Scientist: Which surface does this nanobody cover on its target, the bacterial cobalamin biosynthesis protein CbiX?

The target sequence, possibly a single domain, is: MAKLLFLGVHGSADPTNAAMPFIMANGAKQAGHEAQIVLANEAVDLLTGPVAENLVPFGWPPFKEILAETLAAKIPIHV

The starting nanobody is: EVQLVESGGGVVQPGGSLRLSCVASRITSETELWAWYRQTPGNQRDWLATILDDDIIKYADSVKGRFTVSRDNAKNTVYLQMNSLRPEDTALYYCRDDQRGYWGQGTLVTVSS

Computed backbone of the complex, before any changes:
């Protein structure tokens, strides 16, 4: 078991990179690790309703679905 | 499933204050991400504020400085304190479990002289 910290710094202008810390944290949790997410820079607004609802990363599920998994898994999110 | 009930709406004069409450009725709700929205007839719902646990609170520019969101985990309740109310704040106000996408039924706020 590892303790992993994922840093998010991208906002809605870069949807795929904005979602990646959440995607990776979800994967780490599924693999049996402890995961936490820290949001900085443009990423601080990812959790606001309009951004979270409408962000669609290229080649991945809508961000709202990725985020719902993160929250259901109780992965801590900090700013 | 989560059931959300808003309360505290009513009629208030311009410059007045109201405190809205949103109670989640299911004790198994471990929702960390809550939001407040409002809606006027013929328009889509406008986001007002978001609270994630105790750590993140964000506001729309239209209400920043006038509205404050808070939560009481012991009561499974989220609040919206609305100060310095204006006629344009007249709307149906909703809380939302933004984690799961569930809406409350809404509570009406009317600001008029």

Colleague: It covers a largely hydrophobic patch of helices and loops, including V44, L47, P50, L71, I77 and V79, with charges at E53 and K74. The nanobody's framework W47 lies against target T48, G49 and P50, while its E30 and R96 pair with K74 and E53, respectively. Numbering runs sequentially along each chain, without an antibody scheme. All structures and binding effects here are computed, not measured.

Scientist: Call the best design so far the template. What does the first trial, K58I+R96D in the binder's CDR2 and CDR3, do?

Colleague: It is predicted to be very harmful. In the template, K58 touches target V44 and T48, and R96 forms the salt bridge to E53. The variant has no reliable pose. Aspartate could repel E53, but the two substitutions cannot be separated.

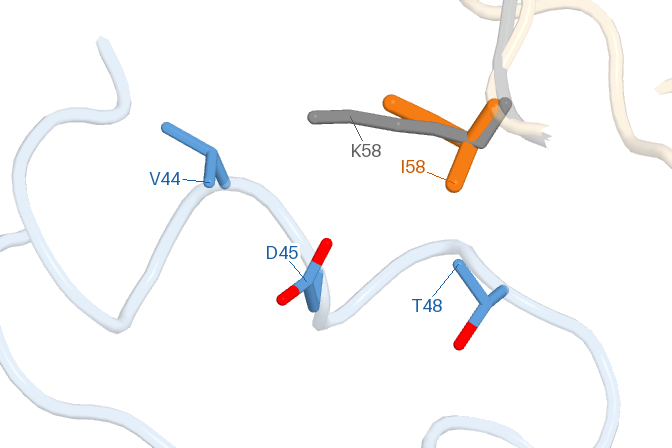
K58I is overlaid on the earlier pose, with the old side chain gray, the new one orange and target V44, D45 and T48 blue. These views use one predicted model apiece and draw its polar contacts as dashes; some don't hold up in repeat predictions, and the text doesn't count them.

Scientist: How about D53N in CDR2?

Colleague: That is predicted to be beneficial, and it enters the template. Aspartate has no lasting contact, whereas asparagine hydrogen-bonds to the backbone of target I77. An amide can donate a hydrogen bond where a carboxylate cannot, which plausibly explains the gain.

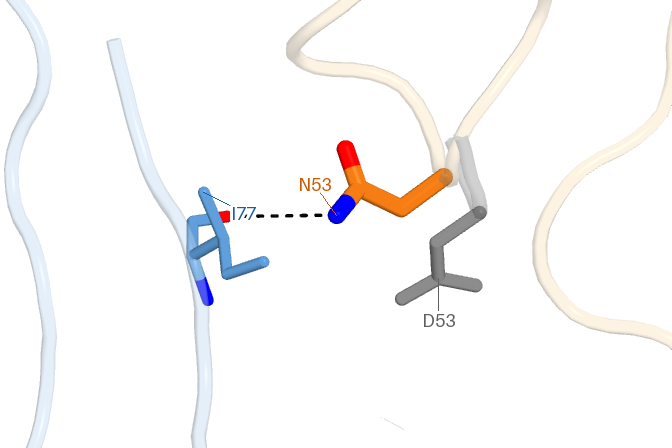
D53N is shown beside target I77.

Scientist: And E32D+L52E+K58L, across CDR1 and CDR2?

Colleague: The combination is predicted to be strongly deleterious. Beforehand, E32 pairs with target K74, L52 rests on target L71 and I77, and K58 pairs with target D45. Afterwards, the binder cannot be placed with confidence. A charge against hydrophobic side chains makes L52E a suspect, though both salt bridges are also at risk.

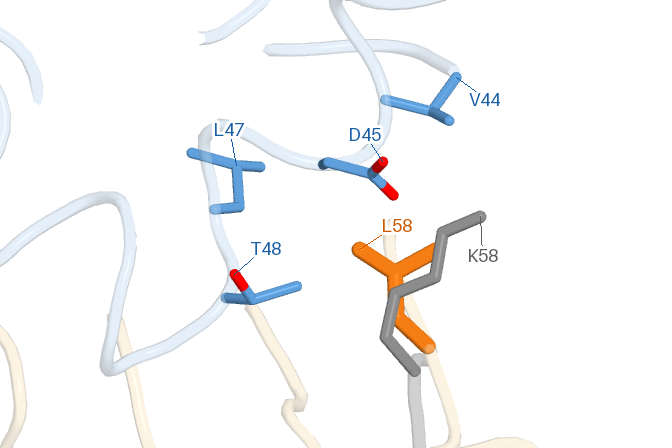
K58L appears with target V44, D45, L47 and T48.

Scientist: What comes of E32I+Q99G, in CDR1 and CDR3?

Colleague: This pair is predicted to be helpful, so both carry forward. Isoleucine gives up the salt bridge to target K74 and finds no steady partner. Q99 leans on target L71, while glycine only grazes A68 and L71. These contacts do not explain the gain, although glycine may let CDR3 bend more comfortably.

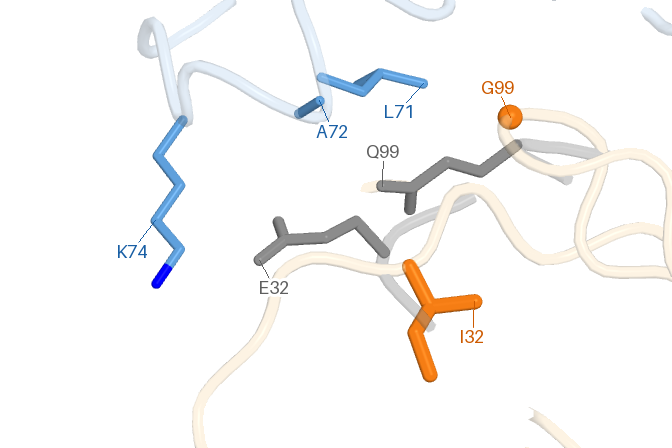
Q99G and E32I are drawn with target L71, A72 and K74.

Scientist: In those same loops, what does L33R+G99S do?

Colleague: It is predicted to be severely harmful. Binder L33 sits against target L71, with G99 nearby, and the variant yields no dependable pose. Arginine may be too polar for that spot, or serine too large for its own.

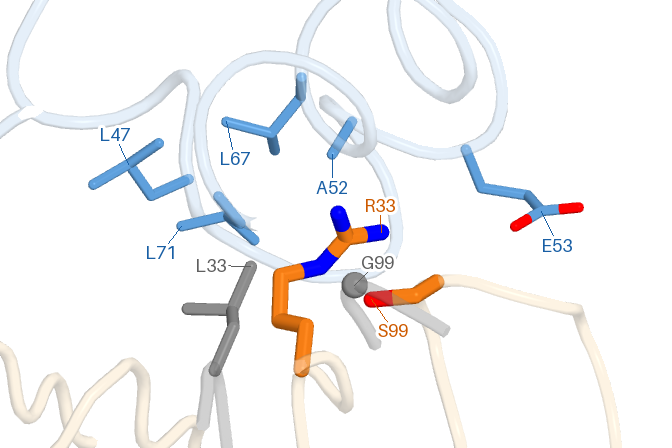
L33R and G99S are shown among target L47, A52, E53, L67 and L71.

Scientist: What about T50S+K58L, both in CDR2?

Colleague: Together they are predicted to be deleterious. T50 brushes target L47, T48 and G49, and serine instead hydrogen-bonds to the L47 backbone. L58 keeps target V44 and T48 and adds L47, but loses the D45 salt bridge. Apparently the new contacts do not repay what is removed.

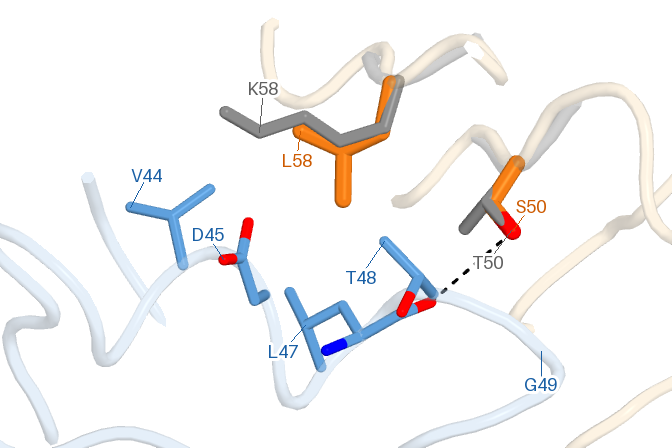
K58L and T50S appear beside target V44, D45, L47, T48 and G49.

Scientist: Suppose K58L comes with CDR1 substitutions, as S29Y+I32E+K58L?

Colleague: That trial is predicted to be harmful. Tyrosine loses serine's faint contact with target K74, while E32 regains its salt bridge there. L58 touches target V44 and L47, giving up T48 and D45. With gains and losses mixed, no single cause stands out.

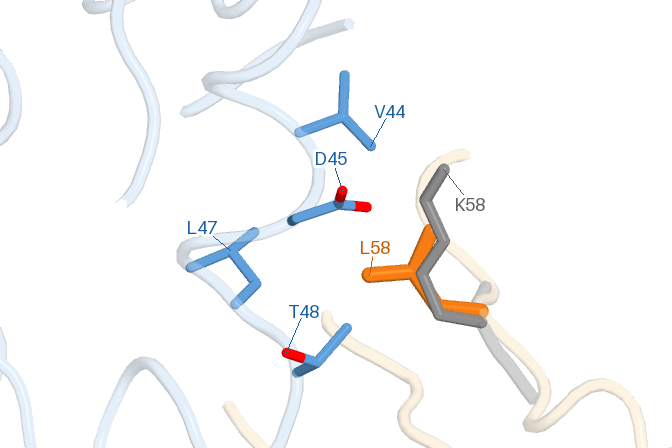
K58L is drawn against target V44, D45, L47 and T48.

Scientist: How does S29T+L33W+L52R fare, in CDR1 and CDR2?

Colleague: It is predicted to be highly deleterious, with no trustworthy pose. In the template, S29 skims target K74, both leucines contact target L71, and L52 also reaches I77. Bulky tryptophan and charged arginine may fit poorly on a surface that accommodates leucines.

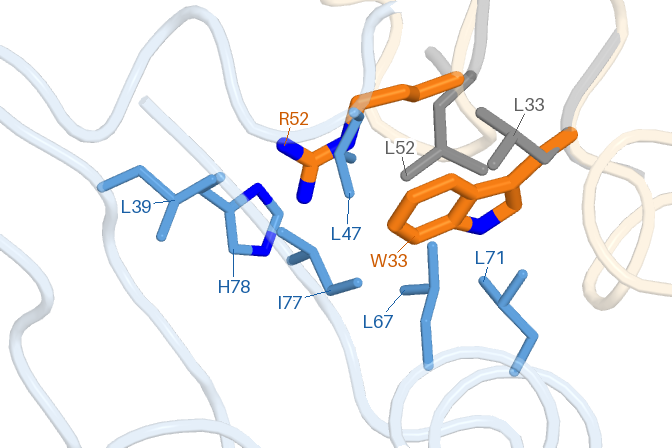
L33W and L52R are overlaid on the earlier pose near target L39, L47, L67, L71, I77 and H78.

Scientist: And I32E+T50S?

Colleague: The pair is predicted to be harmful. E32 gains contact with target L71 and a salt bridge to K74, while S50 brushes target L47, T48 and G49 much as threonine does. The contacts leave this loss unexplained.

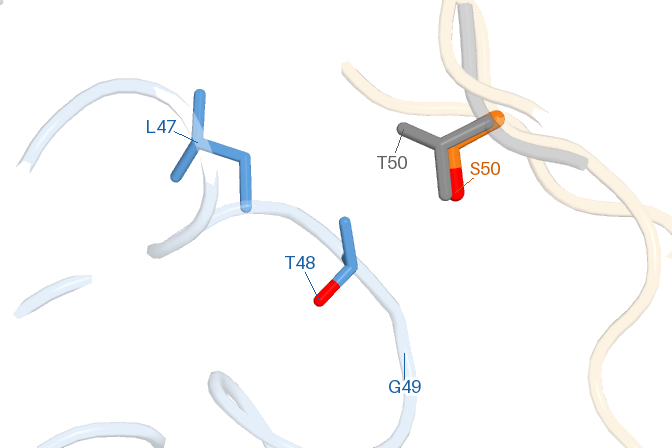
T50S is shown with target L47, T48 and G49.

Scientist: What if the pairing is S29Y+T50S?

Colleague: Then the change is predicted to be very harmful. Both original residues touch the target only lightly, S29 at K74 and T50 around T48, yet the variant has no convincing placement. They might matter more for the binder's own shape.

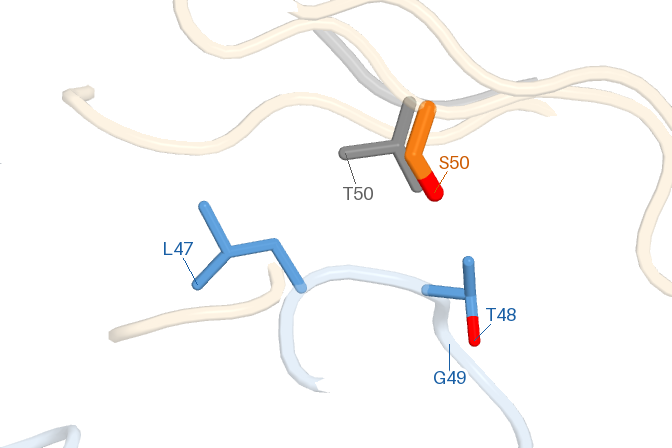
Target L47, T48 and G49 are drawn around T50S.

Scientist: What does K58L do alone?

Colleague: Alone it is predicted to be neutral, and the template stays unchanged. Leucine retains target V44 and T48, trading the D45 salt bridge for hydrophobic contact with L47. The exchange seems roughly even.

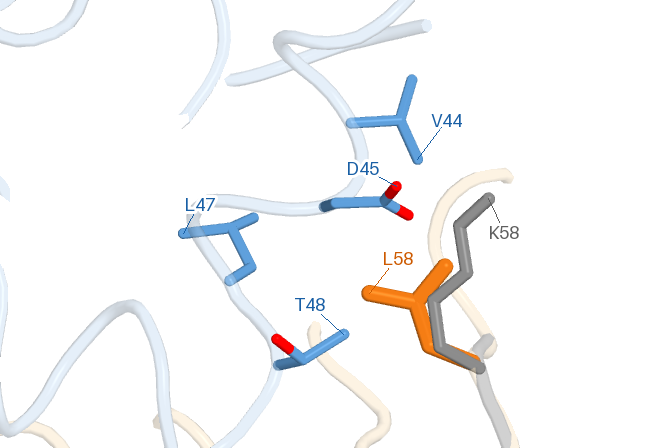
K58L sits beside target V44, D45, L47 and T48.

Scientist: And T50S alone?

Colleague: That substitution is predicted to be strongly deleterious. Threonine's light contact with target L47, T48 and G49 gives way to an uncertain pose. Only a methyl group is removed, so I infer that the branched side chain supports the binding surface. T50S could account for the earlier losses involving it, though it is unclear why some combinations suffer less.

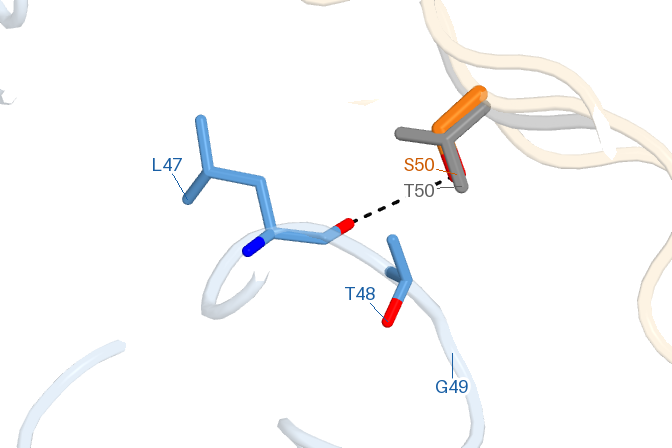
T50S appears next to target L47, T48 and G49.

Scientist: What about G99S by itself, in CDR3?

Colleague: It is predicted to be severely harmful. Glycine grazes target A68 and L71, whereas serine presses on A68. Elsewhere, binder L33 leaves target L71 for L47, and binder E30 gains a salt bridge to K74. Even a small side chain here seems able to shift the interface, which may also help explain L33R+G99S.

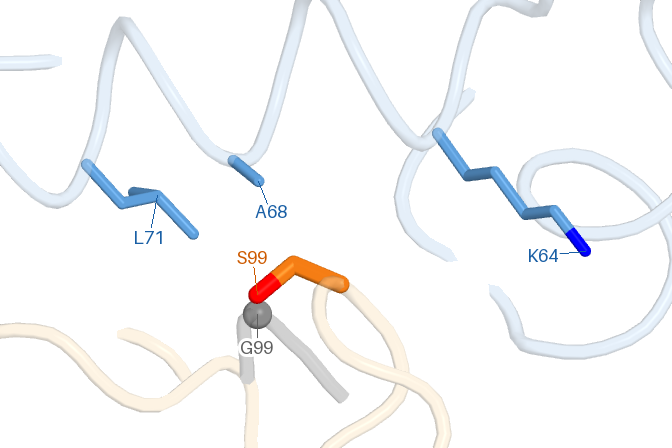
G99S is shown with target K64, A68 and L71.

Scientist: How does T31V+I32E+K58L turn out, across CDR1 and CDR2?

Colleague: This set is predicted to be beneficial and becomes the template. Position 31 has no steady target contact before or after. E32 gains target L71 and the K74 salt bridge, and L58 rests on target L47 and T48, relinquishing V44 and D45. The harmful S29Y+I32E+K58L shares two substitutions, so the difference lies in adding V31, keeping S29, or both. Any benefit from valine is probably indirect.

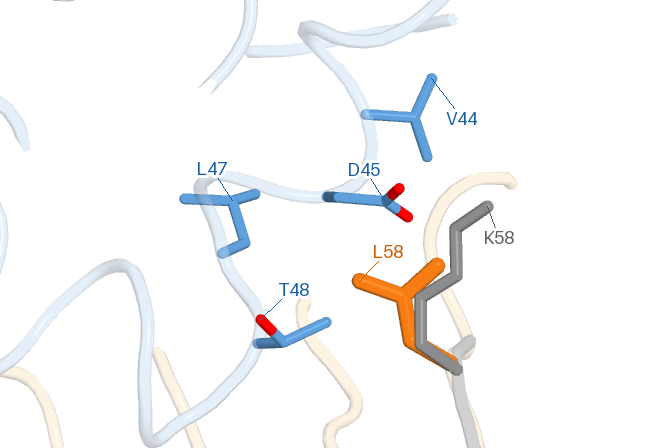
K58L is pictured with target V44, D45, L47 and T48.

Scientist: What follows from L52G+N53D in CDR2?

Colleague: It is predicted to be highly deleterious. Glycine loses leucine's contact with target I77, and aspartate loses the hydrogen bond to that residue's backbone. Binder I56 also loses target H78, although T50 gains a hydrogen bond to the target L47 backbone. Both substitutions probably loosen the hold around I77, consistent with the earlier benefit of D53N.

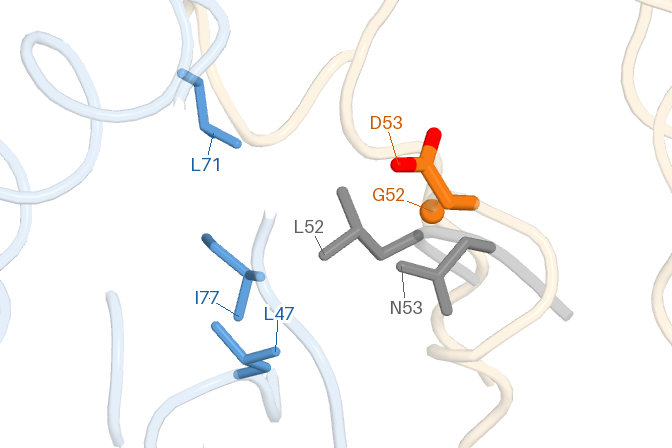
L52G and N53D are drawn near target L47, L71 and I77.

Scientist: And L58F+R96V, in CDR2 and CDR3?

Colleague: Those are predicted to be very harmful together. Phenylalanine adds target V44 to the L47 and T48 contacts, but valine loses the salt bridge to target E53, and binder D98 now sits near that like charge. The binder's N53 hydrogen bond also disappears, as do I56's contacts with target L47 and I77. Losing arginine is a plausible cause, but neither trial replacing it does so alone.

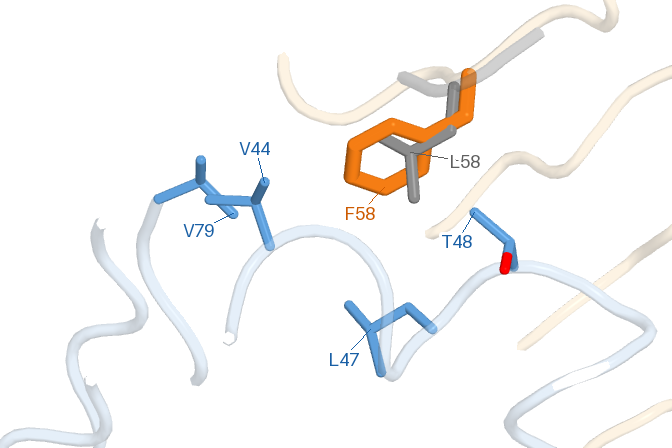
L58F appears among target V44, L47, T48 and V79.

Scientist: What about S29Q+I56P+D98N, one in each CDR?

Colleague: The trio is predicted to be strongly deleterious, leaving no reliable pose. In the template, I56 nestles against target L47, I77, H78 and V79, while S29 and D98 merely skim target K74 and G49, respectively. Proline could remove that packing and distort the backbone, though the other substitutions may contribute.

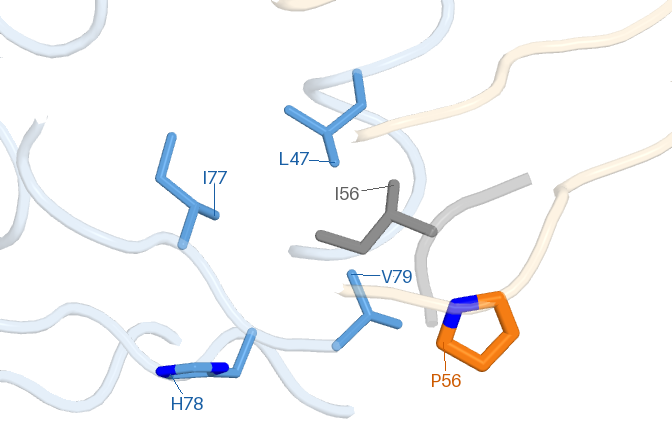
I56P is shown beside target L47, I77, H78 and V79.

Scientist: Which design is best overall?

Colleague: The one carrying T31V+D53N+K58L+Q99G, with position 32 back at its original glutamate. Its predicted binding is far better than the starting nanobody's, and its interface is modelled with confidence.

Its sequence is: EVQLVESGGGVVQPGGSLRLSCVASRITSEVELWAWYRQTPGNQRDWLATILNDDIILYADSVKGRFTVSRDNAKNTVYLQMNSLRPEDTALYYCRDDGRGYWGQGTLVTVSS

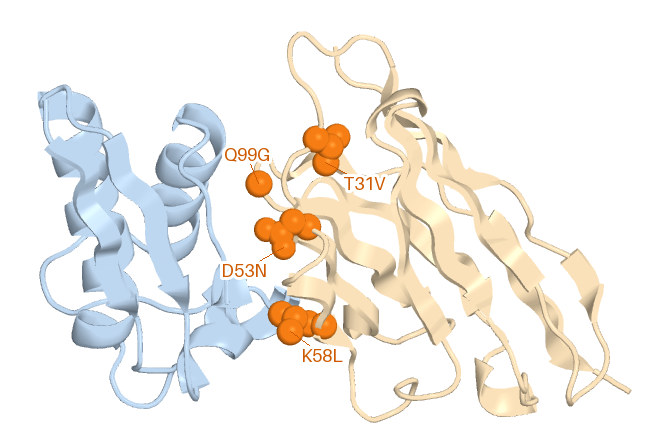
The final complex shows the target in pale blue and the binder in pale orange, with side chains that differ from the start as orange spheres.

Scientist: So what does this target want from a binder?

Colleague: The predictions favor hydrophobic coverage: binder L33 on target L71, W47 over T48 through P50, L52 on I77, and I56 across L47 and I77 through V79. They also favor an amide at binder position 53 for the target I77 backbone. The best design pairs E32 with target K74 and R96 with target E53, although an earlier template improves without the first of those bridges. Position 58 accepts lysine or leucine.

The clearest things to avoid are serine in place of binder T50 or G99, each very costly alone although those residues hardly touch the target. Combined substitutions also argue, less directly, against charge or glycine at 52, charge or bulk at 33, proline at 56 and removing R96.